# Fitting a nanobody to an acidic helical face of a phage integrase domain

A helical surface rich in carboxylates and small polar side chains is awkward to bind. Water already satisfies those groups, so a binder has to replace the hydrogen bonds it displaces while making use of scattered nonpolar patches. That was the problem posed by this site on the N-terminal SAM-like domain of a bacterial phage integrase.

Target sequence: MQDDVYDKASEEIRTANALVLDEFGRWLEESKLSENTISNHVSNIDFYINEFLLYEELTTPEEGMFKVGGFLGFWFIKKAMWASAASLKSCAASLKKFYTFMADKGRVDKEDLRLMKREIKADMPEWLATLARYDDPDTDLDDVWVY

Starting nanobody: QVQLVESGGGLVQAGDSLRLSCAASGRSIRYYDVGWFRQALGKEREFVAVINFNGGSTYYTDSVKGRFTISRDNAKNTVYLQMNSLKPEDTAVYYCARERPGLRGRIIDPGDYAYWGQGTQVTVSS

Computed backbone of the complex, before any changes:
Amino acid sequence: MQDDVYDKASEEIRTANALVLDEFGRWLEESKLSENTISNHVSNIDFYINEFLLYEELTTPEEGMFKVGGFLGFWFIKKAMWASAASLKSCAASLKKFYTFMADKGRVDKEDLRLMKREIKADMPEWLATLARYDDPDTDLDDVWVY
Amino acid sequence: QVQLVESGGGLVQAGDSLRLSCAASGRSIRYYDVGWFRQALGKEREFVAVINFNGGSTYYTDSVKGRFTISRDNAKNTVYLQMNSLKPEDTAVYYCARERPGLRGRIIDPGDYAYWGQGTQVTVSS
Repeated sequence: MQDDVYDKASEEIRTANALVLDEFGRWLEESKLSENTISNHVSNIDFYINEFLLYEELTTPEEGMFKVGGFLGFWFIKKAMWASAASLKSCAASLKKFYTFMADKGRVDKEDLRLMKREIKADMPEWLATLARYDDPDTDLDDVWVY
Repeated sequence: QVQLVESGGGLVQAGDSLRLSCAASGRSIRYYDVGWFRQALGKEREFVAVINFNGGSTYYTDSVKGRFTISRDNAKNTVYLQMNSLKPEDTAVYYCARERPGLRGRIIDPGDYAYWGQGTQVTVSS
């Protein structure tokens, strides 16, 4: 019974997310970005809003703007087997593009967008250092994440 | 969420041609690589061909090079596999699949694909 309600709510969010991704892709196509860059952005945001935001809770893309630090600094490093400095930076760039798109559509607050971008800029060096520690076979997993 | 439906399979003679279609519904495949795989009776699912999101790059398993052509029509949300000069060893269920989000690069492993069709049977008699 609980699983049926959860599954329906998840499906409703995933259906809305598919529409948002299509709209985001078209918004990117109005820019001078290469087709490969557009494809990478859409793929990264698909991963974020559908794999991460729906992993243990049912989080909308709007709510998800406040979870970017947890994604880039923890979840992606731990859960994405392909995680690398390049892919982490790529995901960060995609998140900035996506939430700019969301702000342009009036779906998120512009001041919150500025704060998110500031968080990414300020914290990226520590996130990359965390990734390096996680990938180091000599590092104790208890030492990867520090407060 | 995305549904992939293969069609165009059937029973043909060696040397004949078939064209398989993979129609996507529910959402677009425009930004994703799409692959074809096949599974013969009693065997593991094996890679056949892949086409990148804009159709600019294709890759084939050795046994089908020069005989099979993968193509796509993003306006129709559809991928095709043109199979020429068919051989009995091409007999299999053919599946199309869309790549997982977040994963980029040449993808020939079934584990790199998230959404799979139900398959279409191709049988080539000698």

Every structure and outcome here was computed, with a predicted interface rather than an assay deciding each verdict. Numbering is sequential along each chain and follows no antibody scheme. Each mutant was made from, and compared with, the best design so far, called the parent.

## 1. R104N

R104N, in CDR3, probably made a much worse binder. The arginine had hydrogen-bonded to the target's S39, N40 and S43, and the mutant could not be placed reliably. Asparagine also donates hydrogen bonds, but was presumably too short to span that stretch of helix.

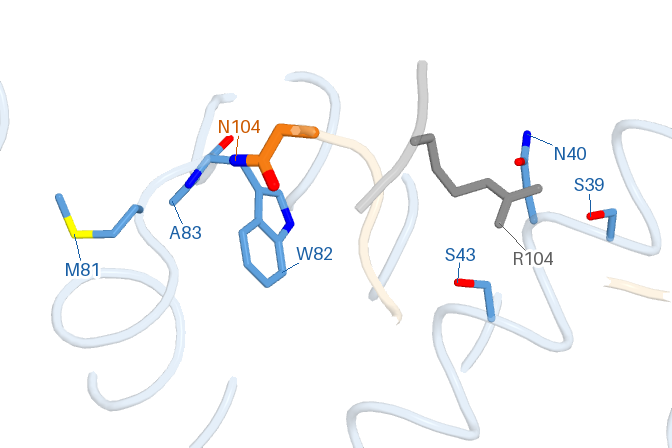
R104N laid onto the parent's pose, with the old side chain gray, the new one orange and target residues, including S39, N40 and S43, blue. In every panel, a dashed line is a polar contact in that particular model; the text counts only contacts that most of the models share.

## 2. F53H

Introducing F53H into CDR2 decreased the predicted affinity. The phenylalanine had rested against the target's E35, N36 and S39, whereas histidine gave no dependable pose. Polar as those neighbours are, their carbon atoms may have been better covered by the larger, nonpolar ring.

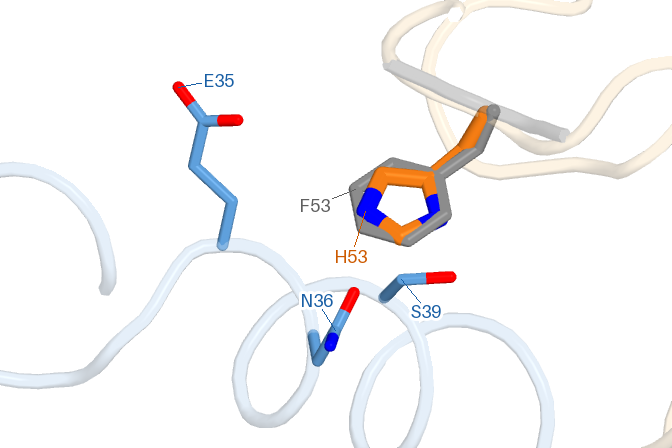
F53H beside the target's E35, N36 and S39.

## 3. R27K

What R27K did in CDR1 was lower the computed affinity sharply. R27 had lain against the target's A18, and with lysine the binding mode became uncertain. The charge was conserved, and that modest contact did not explain so large a loss.

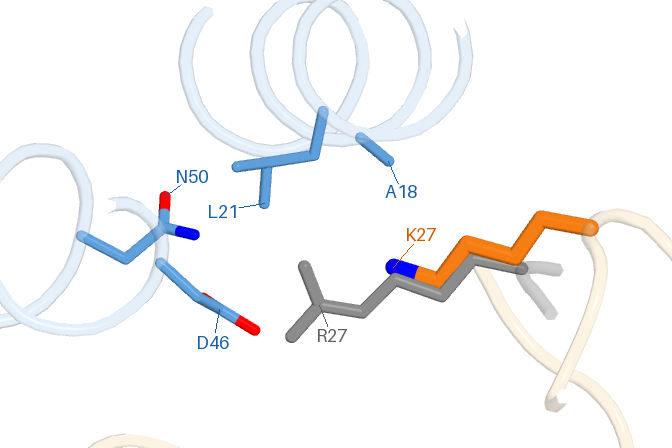
R27K with the target's A18, L21, D46 and N50.

## 4. R98P+P101N

Following R98P+P101N in CDR3, the target was expected to be bound far more weakly than by the parent. R98 had formed a salt bridge with the target's D46, while P101 sat against its D46 and F47. No convincing complex emerged. Lost charge pairing or a reshaped loop could have been responsible, but the two changes could not be separated.

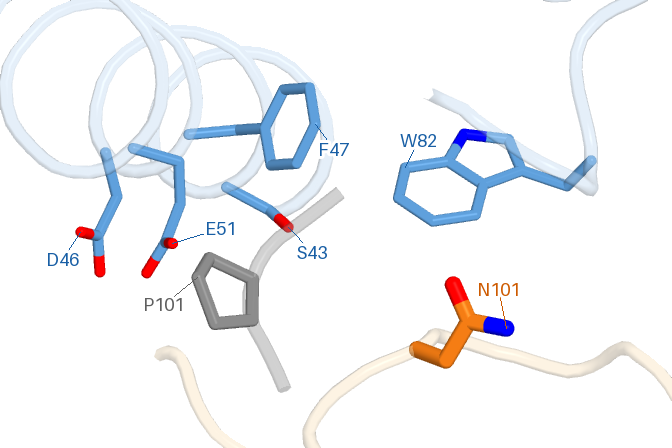
P101N overlaid on the parent's pose, near the target's D46, F47 and W82.

## 5. R30K

The CDR1 change R30K gave what was probably a worse binder. Both side chains formed a salt bridge with the target's E29, so the contacts offered no clear explanation. Arginine's broad guanidinium group may simply have paired better with a carboxylate.

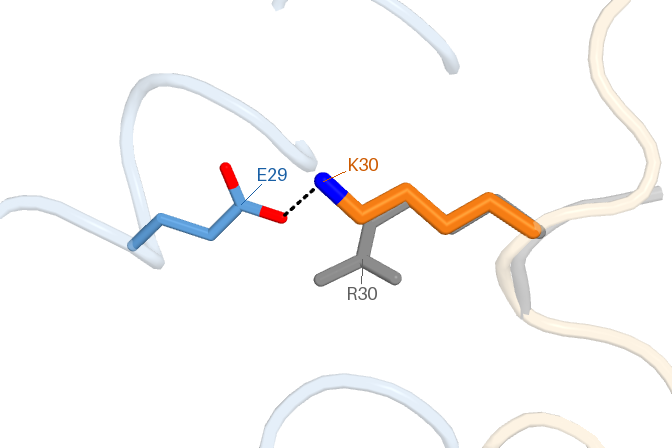
R30K and the target's E29.

## 6. Y32R+P101G

Putting Y32R+P101G into the binder greatly decreased its modelled affinity. In CDR1, Y32 had touched the target's S43 and hydrogen-bonded to its D46, which P101 also contacted from CDR3. The mutant's placement was unresolved. Extra positive charge near an acid apparently could not offset losing both rings, though neither change was tested alone.

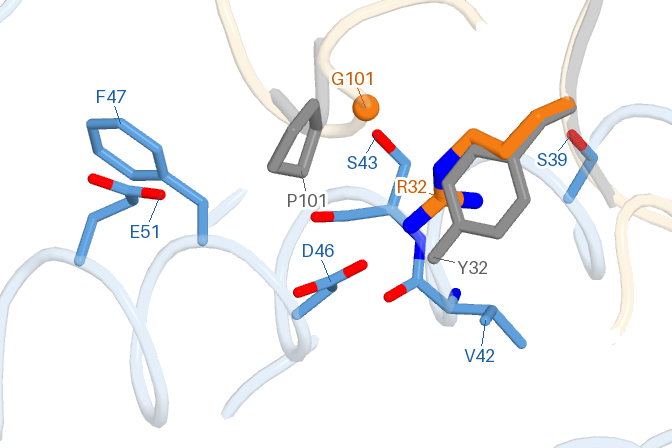
Y32R+P101G on the parent's pose, with the target's S43, D46 and F47.

## 7. R104Y

The predicted effect of R104Y was a steep fall in affinity. The mutant had no trustworthy pose to set against arginine's hydrogen bonds with the target's S39, N40 and S43. Since both a small amide and a large phenol had fared badly, the position seemed to need reach combined with several donors.

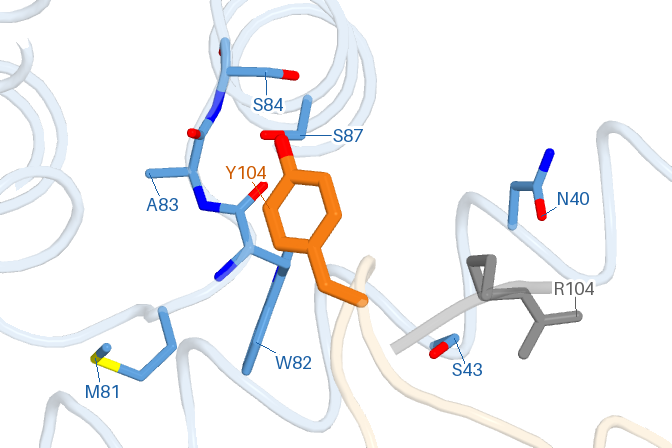
R104Y superimposed on the parent's pose, near the target's N40, S43 and W82.

## 8. L103Y

After L103Y in CDR3, the target was predicted to be bound far better, and this mutant replaced the starting design as parent. Leucine and tyrosine both leaned on W82, in a target loop. With the partner unchanged, the gain plausibly came from a flat aromatic ring fitting the indole better than a branched aliphatic chain.

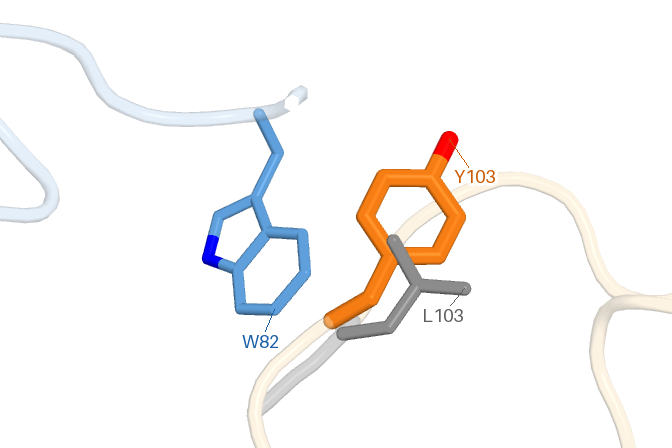
L103Y beside the target's W82.

## 9. P101I

P101I probably produced a far weaker binder. In this parent, P101 lay against the target's D46, and isoleucine left the complex poorly defined. Because isoleucine is also nonpolar, the loss suggested a need for proline's compact shape or its restraint on the CDR3 backbone.

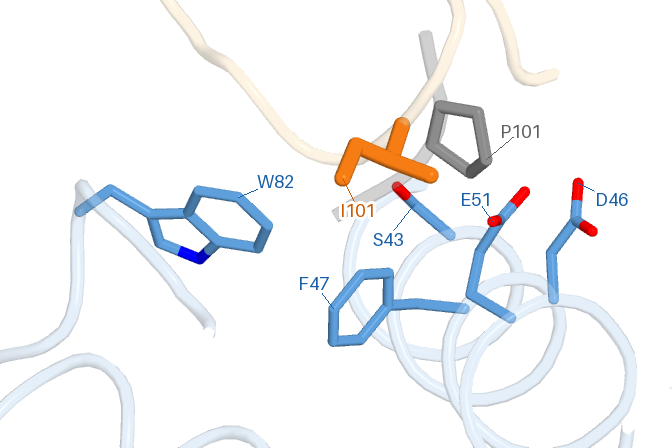
P101I among the target's S43, D46, F47, E51 and W82.

## 10. Y31W

Introducing Y31W into CDR1 increased the predicted affinity, and the change was carried forward with L103Y. Tryptophan gave up tyrosine's contact with the target's G25, including a hydrogen bond to its backbone, and the hydrogen bond to the target's E29. It still covered the target's E29, I38, S39 and V42, kept its own backbone hydrogen bond to S39, and now reached E35.

Nearby, the binder's R30 moved its salt bridge from the target's E29 to E35, while the binder's N54 lost its hydrogen bond to E35. Broader packing probably outweighed the lost polar contacts, though this rearrangement may have contributed.

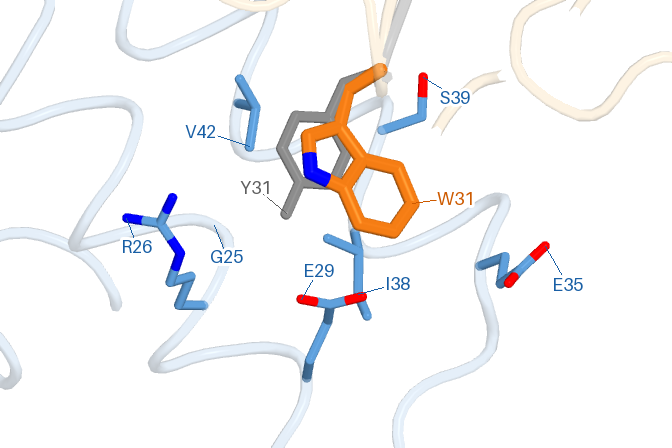
Y31W with the target's G25, E29, E35, I38, S39 and V42.

## 11. N54I

What N54I did in CDR2 was cut the computed affinity severely. N54 had only grazed the target's E35 in this parent, yet the mutant could not be positioned with confidence. So slight a contact explained little; a β-branched side chain may have strained the loop.

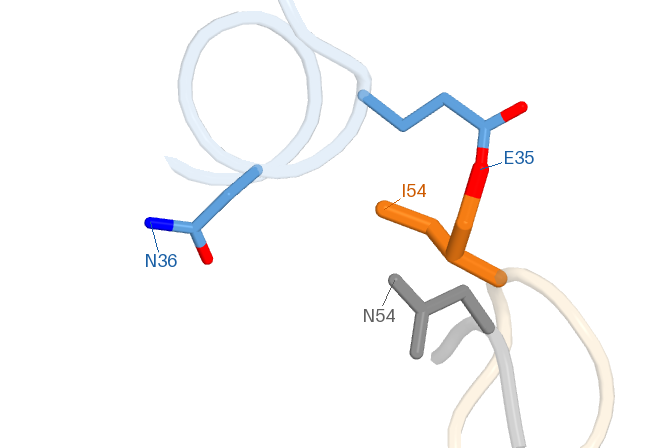
N54I near the target's E35 and N36.

## 12. Y103T

Following Y103T, the target was expected to be held much less tightly. Threonine still touched the target's W82, and the binder's G102 even gained a backbone hydrogen bond to that residue. With tyrosine ahead of both leucine and threonine, the extent of surface laid against the indole seemed to matter more than contact alone.

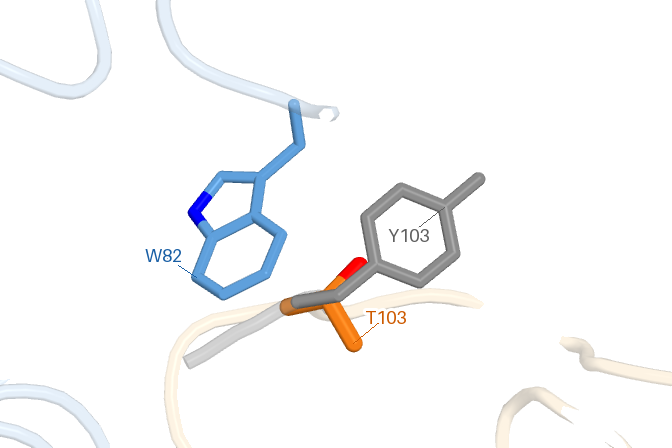
Y103T beside the target's W82.

## 13. R27Y+W31Q

R27Y+W31Q, both in CDR1, was probably a much poorer binder. R27 had met the target's A18, and W31 had covered the target patch around I38 and V42. The mutant yielded no reliable arrangement. Losing the indole was a plausible cause, but the tyrosine's share was unknown.

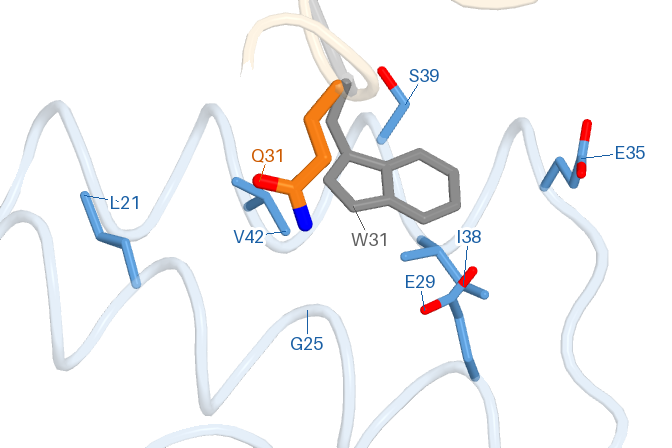
W31Q laid onto the parent's pose, with the target's E29, E35, I38 and V42.

## 14. R27P+S28T

Bringing R27P+S28T into CDR1 raised the modelled affinity, making this mutant the parent. Proline kept the contact with the target's A18. Where serine had merely brushed the target's D22, threonine settled against it and made a backbone hydrogen bond. The binder's framework residue Q1 regained contact with the target's R14, while R104 in CDR3 stopped packing against the target's S39. The pair may have steadied the loop in a favourable shape, but neither change could be credited alone.

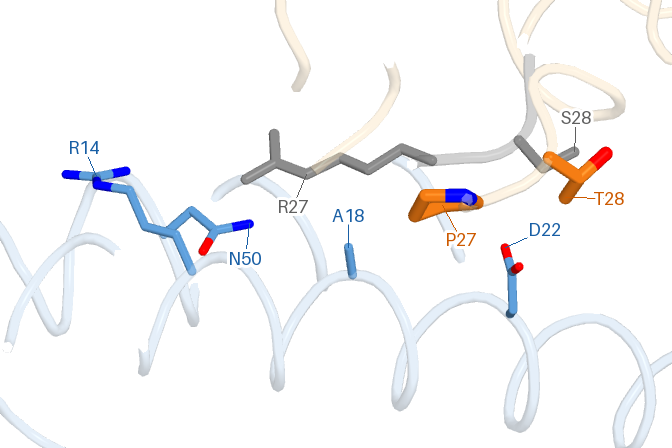
R27P+S28T with the target's R14, A18, D22 and N50.

## 15. W31N+N54H

The computed effect of W31N+N54H was a large drop in affinity. W31 had spread across the target's E29, E35, I38, S39 and V42, whereas N54 scarcely reached E35. The mutant's pose was uncertain. An amide in place of the indole was again suspect, but N54I had shown that position 54 could be sensitive too.

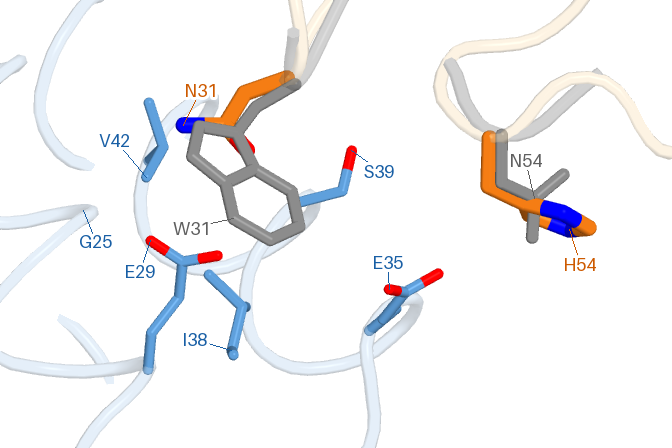
W31N+N54H overlaid on the parent's pose, near the target's E29, E35, I38 and V42.

## 16. P101L

After P101L, the target was predicted to be bound far worse. Proline had nestled against the target's D46 and F47, and leucine produced no credible complex. This echoed isoleucine, strengthening the inference that proline's geometry mattered more than nonpolar bulk.

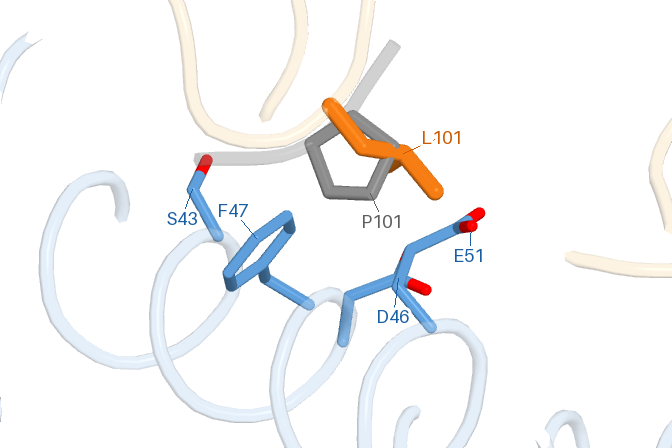
P101L with the target's S43, D46, F47 and E51.

## 17. P27F+R30F

P27F+R30F probably gave a far worse binder. P27 had touched the target's A18 and R30 had paired with its E35, while the mutant had no well-defined placement. Phenylalanine offers neither backbone restraint nor charge, so either change could have been costly.

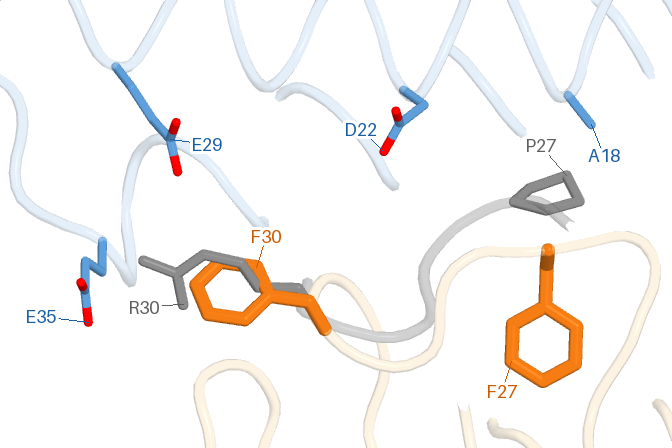
P27F+R30F with the target's A18, D22, E29 and E35.

## 18. T28Y

Introducing T28Y decreased the predicted affinity, so the parent stood. Tyrosine lost threonine's packing and backbone hydrogen bond with the target's D22, lying on its A18 instead. The binder's P27 shifted from A18 to D22, and Q1 left the target's R14. The bulky ring seemed to have pushed CDR1 out of register.

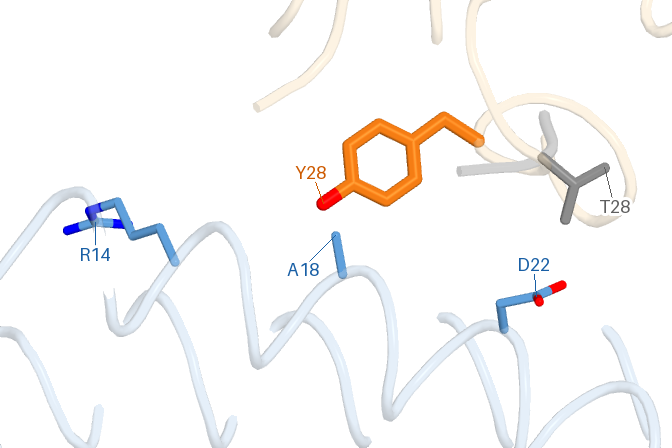
T28Y near the target's R14, A18 and D22.

## The final design and what this target wants

The best design overall carried R27P+S28T+Y31W+L103Y. It was predicted to bind far better than the starting nanobody, with a confidently modelled interface.

Final sequence: QVQLVESGGGLVQAGDSLRLSCAASGPTIRWYDVGWFRQALGKEREFVAVINFNGGSTYYTDSVKGRFTISRDNAKNTVYLQMNSLKPEDTAVYYCARERPGYRGRIIDPGDYAYWGQGTQVTVSS

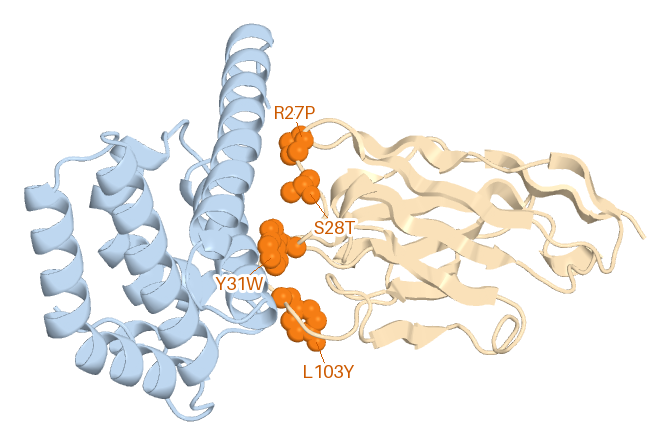
The whole final complex, with the target pale blue, the binder pale orange and the side chains that differ from the start as orange spheres.

The predictions favoured broad aromatic side chains at two binder positions: tryptophan at 31, over the target's I38 and V42, and tyrosine at 103, against its W82. They also preferred phenylalanine to histidine at 53.

For the polar surface, they favoured long hydrogen-bond donors, with the binder's R104 at the target's S39 and N40, and R30 at its E35. The binder's R98 and Y32 both engaged the target's D46, although neither was changed alone. Compact residues suited the other close approaches: P101 against the target's D46 and F47, and P27 together with T28 against its A18 and D22.

The predictions argued against replacing the binder's R104 or P101, shrinking the aromatics, or placing tyrosine at 28 or isoleucine at 54. Even lysine for arginine was disfavoured at both positions tried, suggesting that this acidic face wanted a matching shape as well as a matching charge.